# Fitting a nanobody to a helical patch on a dehydratase

A helical protein surface poses an awkward chemical problem. Much of its backbone is already hydrogen bonded, and its greasy side chains sit among charged ones that prefer to stay wet. This site on 4a-hydroxytetrahydrobiopterin dehydratase from Aliicoccus persicus has that mixture, with alanine, valine and leucine beside lysine, arginine and glutamate.

The target sequence is: MSVMEQVKKLEDKDWVLKNDDLIVKKFTFENHLDGANFAKKVSVYAEAVIHHPEIRIGYKEVTVGWRTYSEDGLTEKDVAGAKATDRLFKVMF

The starting nanobody is: QVQLQESGGGLVQAGGSLRLSCAASGSIENIMYTGWYRQAPGKEREQVAGIFDTGGTFYADSVKGRFTISRDNDTVYLQMNSLKPEDTAVYYCAAVILEEGPDAVFPGYWGQGTQVTVSS

This is the structural model for those sequences.
């Protein structure tokens, strides 16, 4: 299954493709600290696989964006990152 | 908990091939990623190749076209072809898992390393 076929499946999970090189999802939380803690744990994953997303922490919201700057378009690292992000959210909440 | 054991290292002439193995035991069903890393003397450890539980792979630019990562059940392999003296290093495998719980984490587990030496 190609990267883009996998991205299409992620769109069914509320990931949004932007400019063919970024997939983004917003997560909402009952309290602000849950969002901050979630963002930290996404960052722990990122350090472990040496691939880092863009993370924006808003009030009771966290937006996570995966892309690969060194490539032209999305890679397997981005798809795996998005899936790991969803699994982490499900396990935590 | 996961334990990793590397094997397959050795001495080889430039242009030769080696196949590294990373055998995993324990709670391997939760492994999300297995990677090969290498460290040459006096240098920092660098990522070489990786395979995700999705089956997706990646390679460092320095090894693309020469190395192939694959997985068969509990074992991840790194096929190294067209070896160069610059590939000389200790090679490590590492696994990333997701553990359930209120403080869910992605712990990394590392093998002991296997030496690869490529003579010119």
């Amino acid at each position: 299954m190609s990267v883009m076929e996998q991205v299409k499946k992620l769109e069914d999970k509320d990931w949004v493709l932007k400019n063919d090189d970024l997939i983004v999802k917003k997560f909402t939380f009952e309290n602000h600290l849950d969002g901050a803690n979630f963002a930290k744990k996404v960052s722990v994953y990122a350090e472990a696989v040496i691939h880092h997303p863009e993370i924006r922490i808003g009030y009771k919201e966290v937006t996570v964006g995966w892309r690969t700057y060194s490539e032209d378009g999305l890679t397997e690292k981005d798809v795996a990152g998005a899936k790991a992000t969803d699994r982490l959210f499900k396990v935590m909440f | 908990q996961v334990q990793l054991q590397e094997s397959g290292g050795g001495l080889v002439q430039a242009g030769g091939s080696l196949r590294l193995s990373c055998a995993a035991s324990g709670s391997i069903e939760n492994i999300m990623y297995t990677g090969w890393y290498r460290q040459a003397p006096g240098k920092e450890r660098e990522q070489v190749a990786g395979i995700f539980d999705t089956g997706g792979t990646f390679y460092a630019d320095s090894v693309k076209g020469r190395f192939t990562i694959s997985r068969d059940n509990d074992t991840v392999y790194l096929q190294m072809n067209s070896l160069k003296p610059e590939d000389t290093a200790v090679y490590y495998c590492a696994a990333v898992i997701l553990e359930e719980g209120p403080d869910a984490v992605f712990p990394g587990y590392w093998g002991q390393g296997t030496q690869v030496t490529v003579s010119s």

All structures and binding outcomes here are computed predictions, and none comes from an assay. Numbering runs sequentially along each chain rather than following an antibody scheme, and CDR1, CDR2 and CDR3 are the nanobody's binding loops. Each candidate makes replacements in the current lead, the best nanobody so far.

## CDR2 and CDR3 against the helices

Would Phe58→Leu in CDR2 with Gly101→Arg in CDR3 give a firmer hold? No, the predicted hold is weaker. Phe58 rests against target Lys77, while Gly101 grazes target Val91. The candidate cannot be placed reliably, so its contacts offer no explanation.

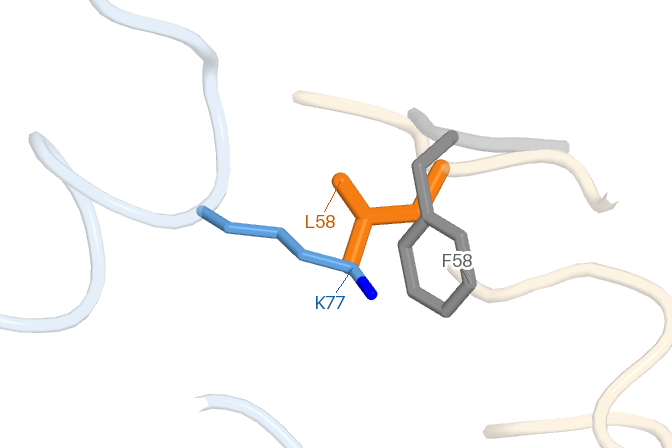
Phe58→Leu is overlaid on the earlier pose near target Lys77, with the old side chain gray, the new one orange and the target blue. The close-ups each come from a single predicted structure, whose polar contacts are dashed; the text counts only contacts that most of the models share.

Is binding better after Phe52→Tyr in CDR2? No, it is predicted to be about the same. Either ring lies against target Lys77 and Ala80, so the added hydroxyl seems tolerated. Elsewhere, binder Asp103 loses its backbone hydrogen bond to target Lys41. Phe52 stays.

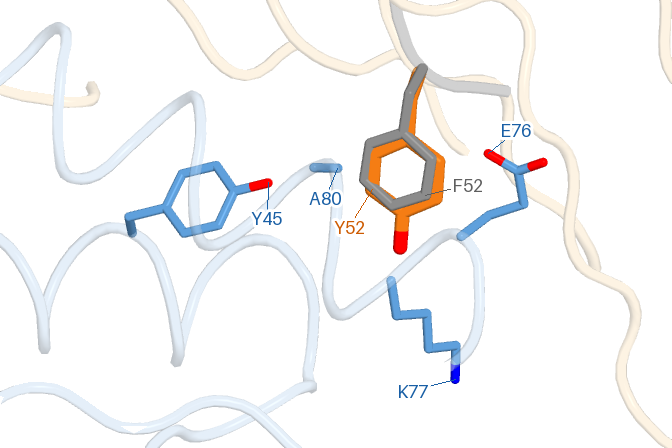
Phe52→Tyr is shown with target Tyr45, Glu76, Lys77 and Ala80.

Does Gly56→Arg in CDR2 with Val96→Ile in CDR3 weaken binding? Yes, severely, in the prediction. Gly56 skims target Glu76, and Val96 sits against target Ala48. Both replacements add bulk, so crowding is plausible, but there is no dependable pose to confirm it.

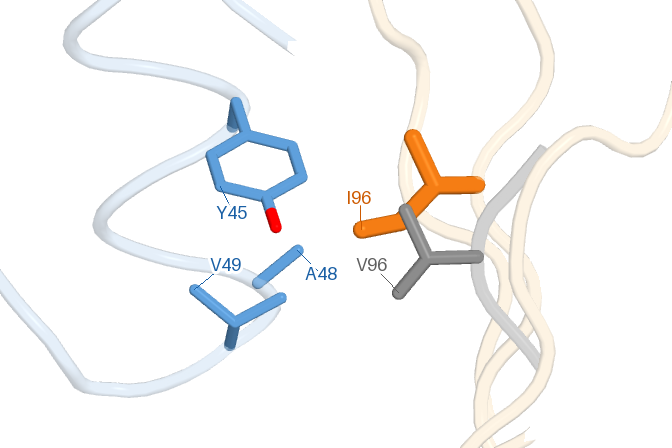
Val96→Ile is shown with target Tyr45, Ala48 and Val49.

What do Asp103→Pro and Ala104→Thr do to affinity? They sharply reduce predicted affinity. Both original CDR3 residues hydrogen bond to target Lys41 through their backbones. Proline and branched threonine restrict backbone shape and might distort this stretch, though the new arrangement is uncertain.

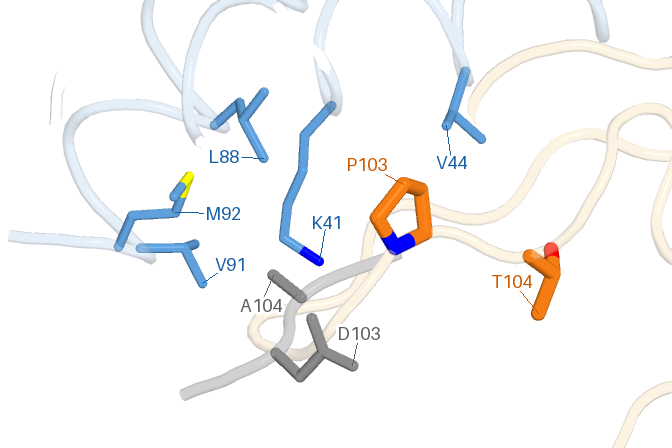
Asp103→Pro and Ala104→Thr are overlaid on the earlier pose near target Lys41, Leu88 and Val91.

Is Gly56→Asn with Phe106→Asn a favorable change? No, it is computed to be unfavorable. In CDR3, Phe106 covers target Tyr45 and Leu88, a greasy surface ill suited to a small amide. With paired replacements and no trustworthy pose, neither can be singled out.

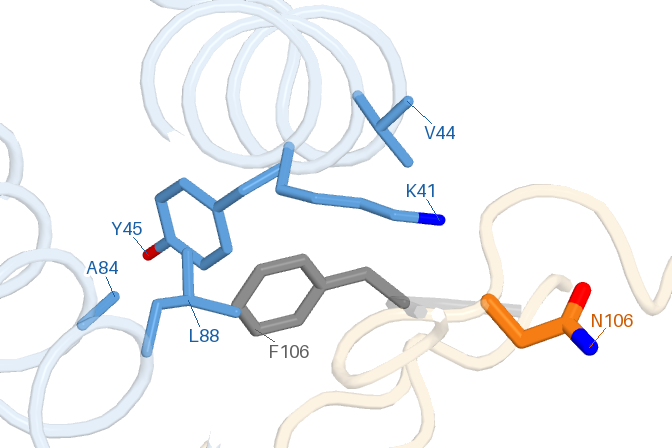
Phe106→Asn is shown with target Val44, Tyr45 and Leu88.

Would Thr57→Pro in CDR2 with Glu100→Met in CDR3 tighten the grip? No, the modelled grip loosens. Thr57 brushes target Glu76, and Glu100 leans on target Val91. Methionine might seem a good partner for valine, but the candidate finds no convincing placement and the cause stays open.

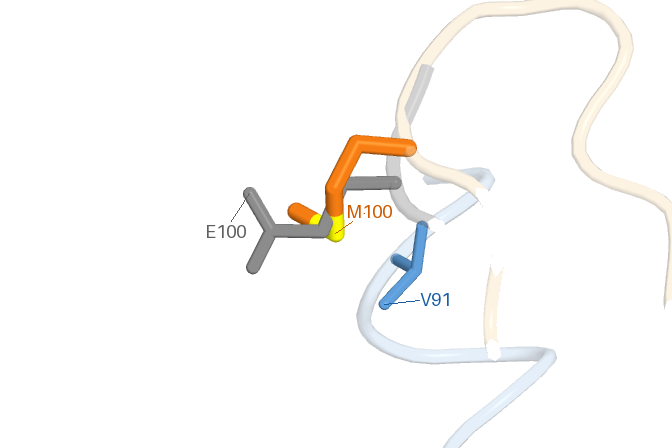
Glu100→Met is shown with target Val91.

Is binding better after Gly56→Asn alone? No, it is predicted to be worse. The new pose is unclear, but this spot beside target Glu76 may need glycine's small size or backbone freedom. The starting nanobody remains the current lead.

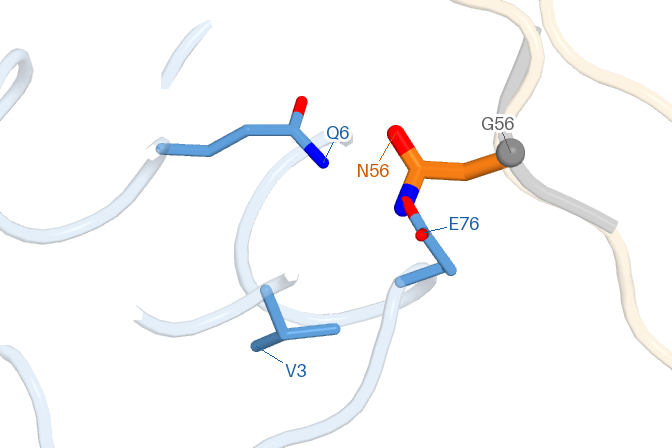
Gly56→Asn is overlaid on the earlier pose near target Val3, Gln6 and Glu76.

## CDR2 between target Ile50 and Glu76

Does Phe58→Arg weaken binding? No, it strengthens predicted binding, and this candidate becomes the current lead. Where phenylalanine meets target Lys77, arginine lies against target Ile50, whose hydrocarbon can suit its long stem. Binder Met32 gains target Tyr45, while binder Gln47 and Thr54 hydrogen bond to the backbones of target Ala48 and Glu76, respectively.

In exchange, Met32 leaves target Arg87, Thr54 leaves target Lys83, and binder Asp103 loses its bond to target Lys41. The benefit may come from this wider resettling.

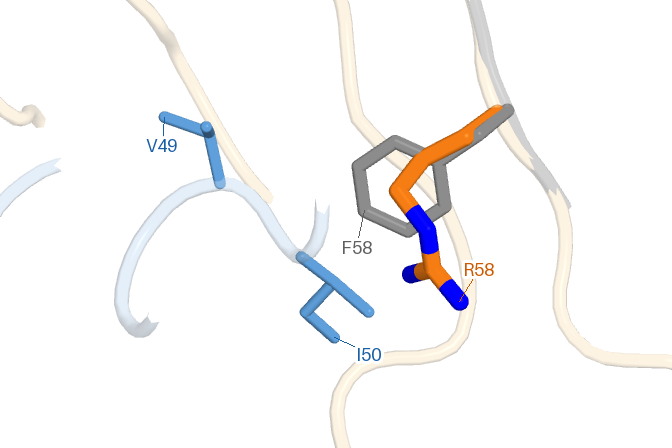
Phe58→Arg is shown near target Val49 and Ile50, with the old binder overlaid on the new pose.

What does Phe52→Ile do to affinity? Predicted affinity falls steeply. Phe52 spans target Val49, Lys77 and Ala80, whereas the isoleucine candidate has no reliable pose. Since tyrosine is tolerated, a flat ring seems to matter more here than greasiness alone.

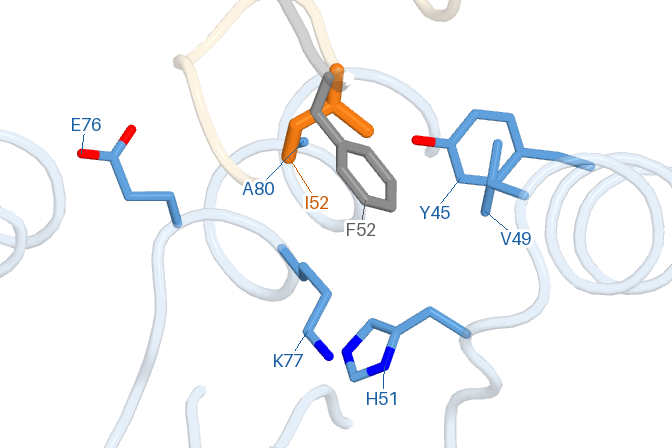
Phe52→Ile is overlaid on the earlier pose near target Val49, Lys77 and Ala80.

Is Gly55→Gln in CDR2 favorable? No, the prediction is unfavorable. Glycine just reaches target Glu76, and glutamine finds no lasting partner. Over in CDR3, Pro102 loses a backbone hydrogen bond to target Lys41, suggesting an effect beyond the altered loop.

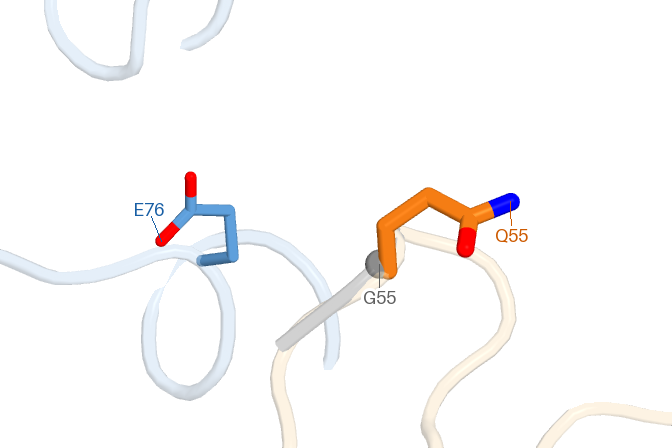
Gly55→Gln is shown with target Glu76.

## CDR3 and its neighboring loops

Would Gly101→Asn and Gly108→Arg in CDR3 give a firmer hold? Yes, the predicted hold is firmer, and both join the current lead. Asn101 gives up glycine's faint touch on target Val91, Arg108 newly brushes target Ala48, and binder Met32 regains target Arg87. Replacing flexible glycines might steady the loop, but neither replacement can take the credit alone.

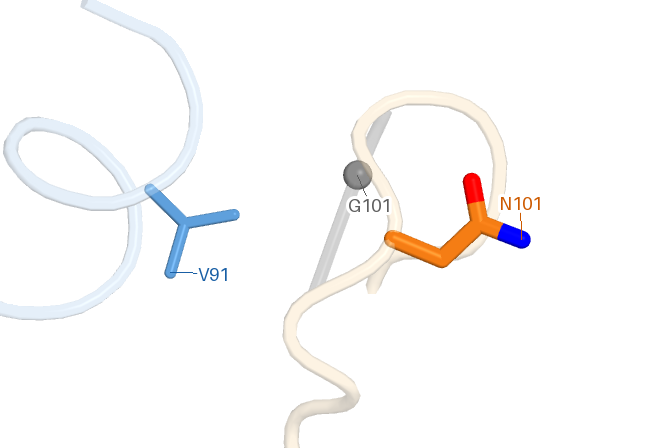
Gly101→Asn is shown with target Val91.

Is binding better after Asn30→Leu in CDR1 with Phe106→Ser? No, it is computed to be far worse. Position 30 grazes target Arg87 either way, but serine abandons the ring's contacts with target Val44, Tyr45 and Leu88. Binder Met32, Val96 and Leu98 also lose contacts. The missing ring is the likelier cause.

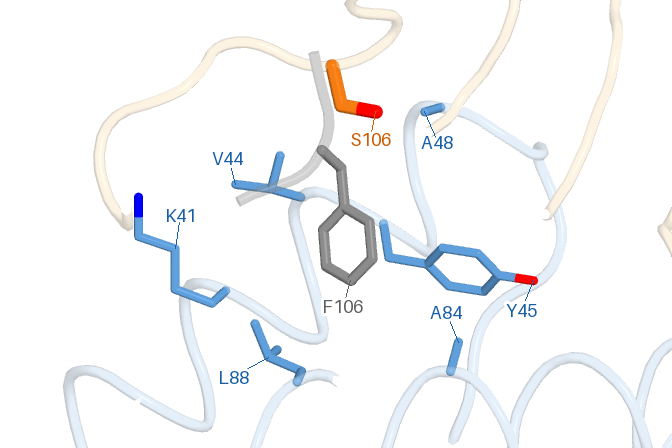
Phe106→Ser is shown with target Val44, Tyr45 and Leu88.

Do Arg58→Tyr and Arg108→Met weaken binding? Yes, predicted binding drops. Tyr58 still meets target Ile50 and Met108 still skims target Ala48, but binder Leu98 loses target Leu88 and binder Phe106 loses target Val44. Removing positive charge may matter, though the local contacts do not show why.

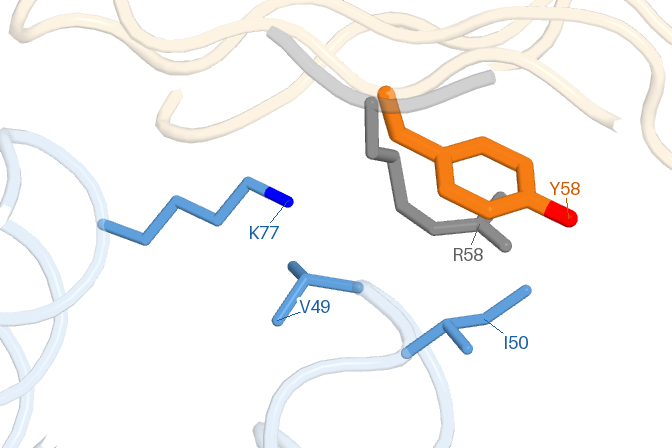
Arg58→Tyr is shown with target Val49, Ile50 and Lys77.

## Around target Tyr45 and Val49

What does Tyr33→His in CDR1 do to affinity? It raises predicted affinity, so His33 enters the current lead. Both rings rest on target Val49. Binder Phe52 gains target His51 and binder Ala104 gains target Val91, although binder Pro102 loses its bond to target Lys41. The smaller ring may let the neighboring loops settle closer.

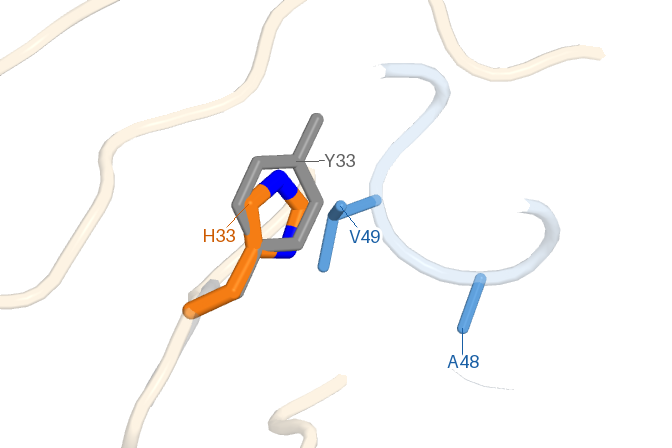
Tyr33→His is shown with target Ala48 and Val49.

Is Val96→Tyr with Pro102→Ala favorable? No, this CDR3 pair is predicted to be strongly unfavorable. Tyr96 keeps target Ala48 and adds target Tyr45, while position 102 has no steady partner either way. Binder Ala104 gains target Met92, and binder Arg108 loses target Ala48. These contacts do not explain so large a drop; crowding or lost proline rigidity might.

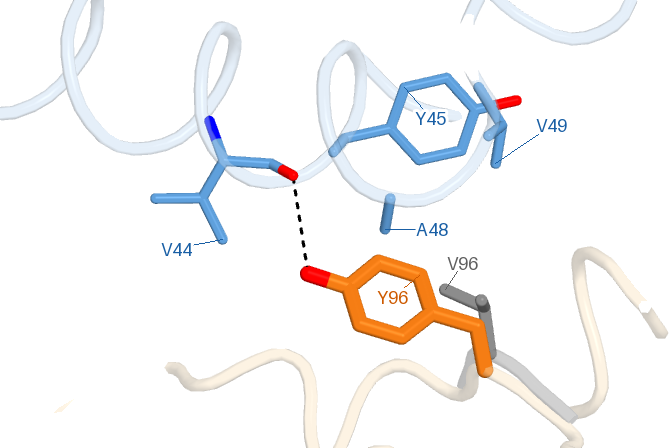
Val96→Tyr is shown with target Tyr45 and Ala48.

Would Asp103→Glu with Phe106→Val hold the target more firmly? No, less firmly in the prediction. Glu103 preserves the backbone bond to target Lys41. Valine keeps target Tyr45 but lets go of target Val44 and Leu88, probably because it is too short. Binder Ala104 also loses target Val91.

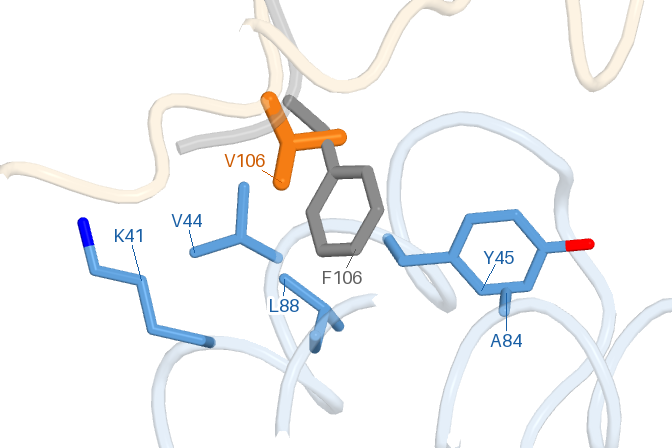
Phe106→Val is shown with target Val44, Tyr45 and Leu88.

## Along the target helix from Glu76 to Val91

Does Met32→Gly in CDR1 weaken binding? Yes, predicted binding is much weaker. Methionine bridges target Tyr45, Ala84 and Arg87, and glycine holds none of them. Binder Gln47, Phe52 and Leu98 lose contacts too. Gains in CDR3, including a salt bridge from Glu100 to target Arg87, apparently cannot make up for the gap.

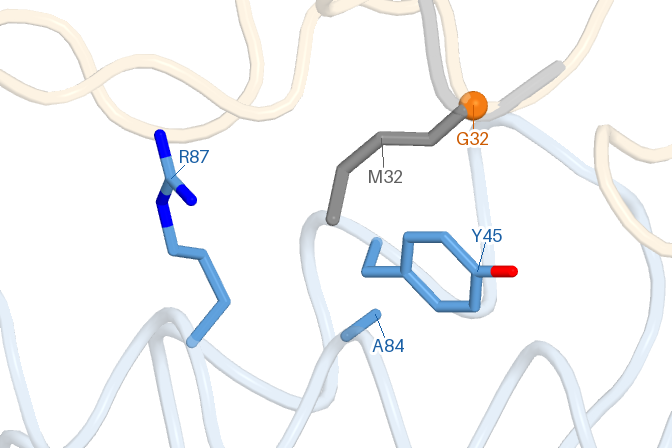
Met32→Gly is shown with target Tyr45, Ala84 and Arg87.

Is binding better after Glu29→Asp in CDR1 with Phe106→Leu? No, it is modelled as worse. Position 29 has no stable target contact in either form. Leucine retains target Val44, Tyr45 and Leu88, yet binder Met32 loses target Arg87 and binder Ala104 loses target Val91. Touching the same residues may not reproduce the ring's fit.

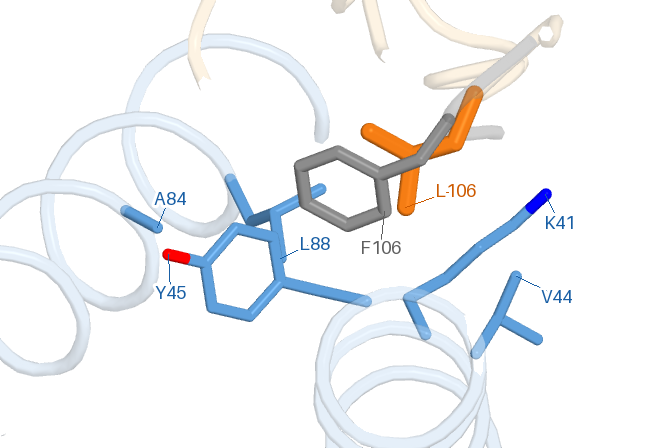
Phe106→Leu is shown with target Val44, Tyr45 and Leu88.

What do Asp53→Asn and Gly56→Ala in CDR2 do to affinity? They greatly reduce predicted affinity. Asp53 grazes target Ala80 and Lys83, while neutral asparagine reaches only the alanine. Ala56 presses against target Glu76 and Lys77 in place of glycine's backbone hydrogen bond to that glutamate, and binder Met32 loses target Tyr45. This fits a need for glycine, though the lost charge could contribute.

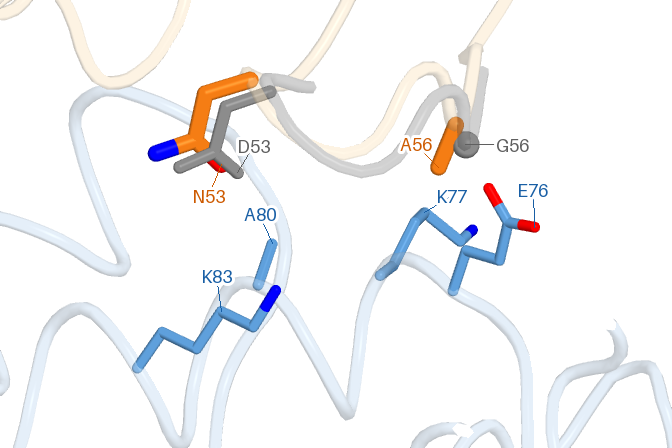
Asp53→Asn and Gly56→Ala are shown with target Glu76, Lys77, Ala80 and Lys83.

## The whole interface

The best design carries Tyr33→His, Phe58→Arg, Gly101→Asn and Gly108→Arg. It is predicted to bind far better than the start, with a confidently modelled interface.

Its sequence is: QVQLQESGGGLVQAGGSLRLSCAASGSIENIMHTGWYRQAPGKEREQVAGIFDTGGTRYADSVKGRFTISRDNDTVYLQMNSLKPEDTAVYYCAAVILEENPDAVFPRYWGQGTQVTVSS

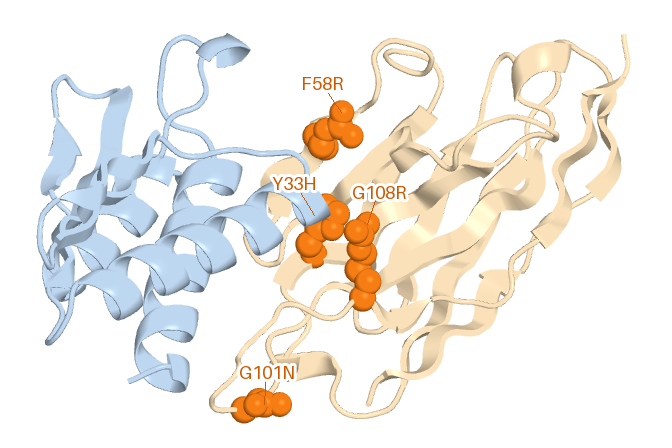
The final complex shows the target in pale blue and the binder in pale orange, with side chains that differ from the start as orange spheres.

The predictions favor a binder that covers the target's exposed hydrocarbon. That means a long methionine at 32 reaching target Tyr45, Ala84 and Arg87, an aromatic ring at 52 against target Lys77 and Ala80, and phenylalanine at 106 across target Val44, Tyr45 and Leu88, although 106 is never changed alone. Binder Val96 and Leu98 extend this surface. Around it, the predictions prefer histidine at 33, arginine at 58, and Asn101 with Arg108 as a pair.

The favored polar contacts involve backbone atoms. Binder Gln47, in the framework, and Thr54 bond to the target's backbone, while the backbone of binder Gly56 meets target Glu76 and those of binder Asp103 and Ala104 meet target Lys41. The predictions argue against side chains at binder positions 55 and 56, stripping Met32, or losing the rings at 52 and 106. On the weaker evidence of paired replacements, they also discourage extra bulk at 96 and proline at 57 or 103.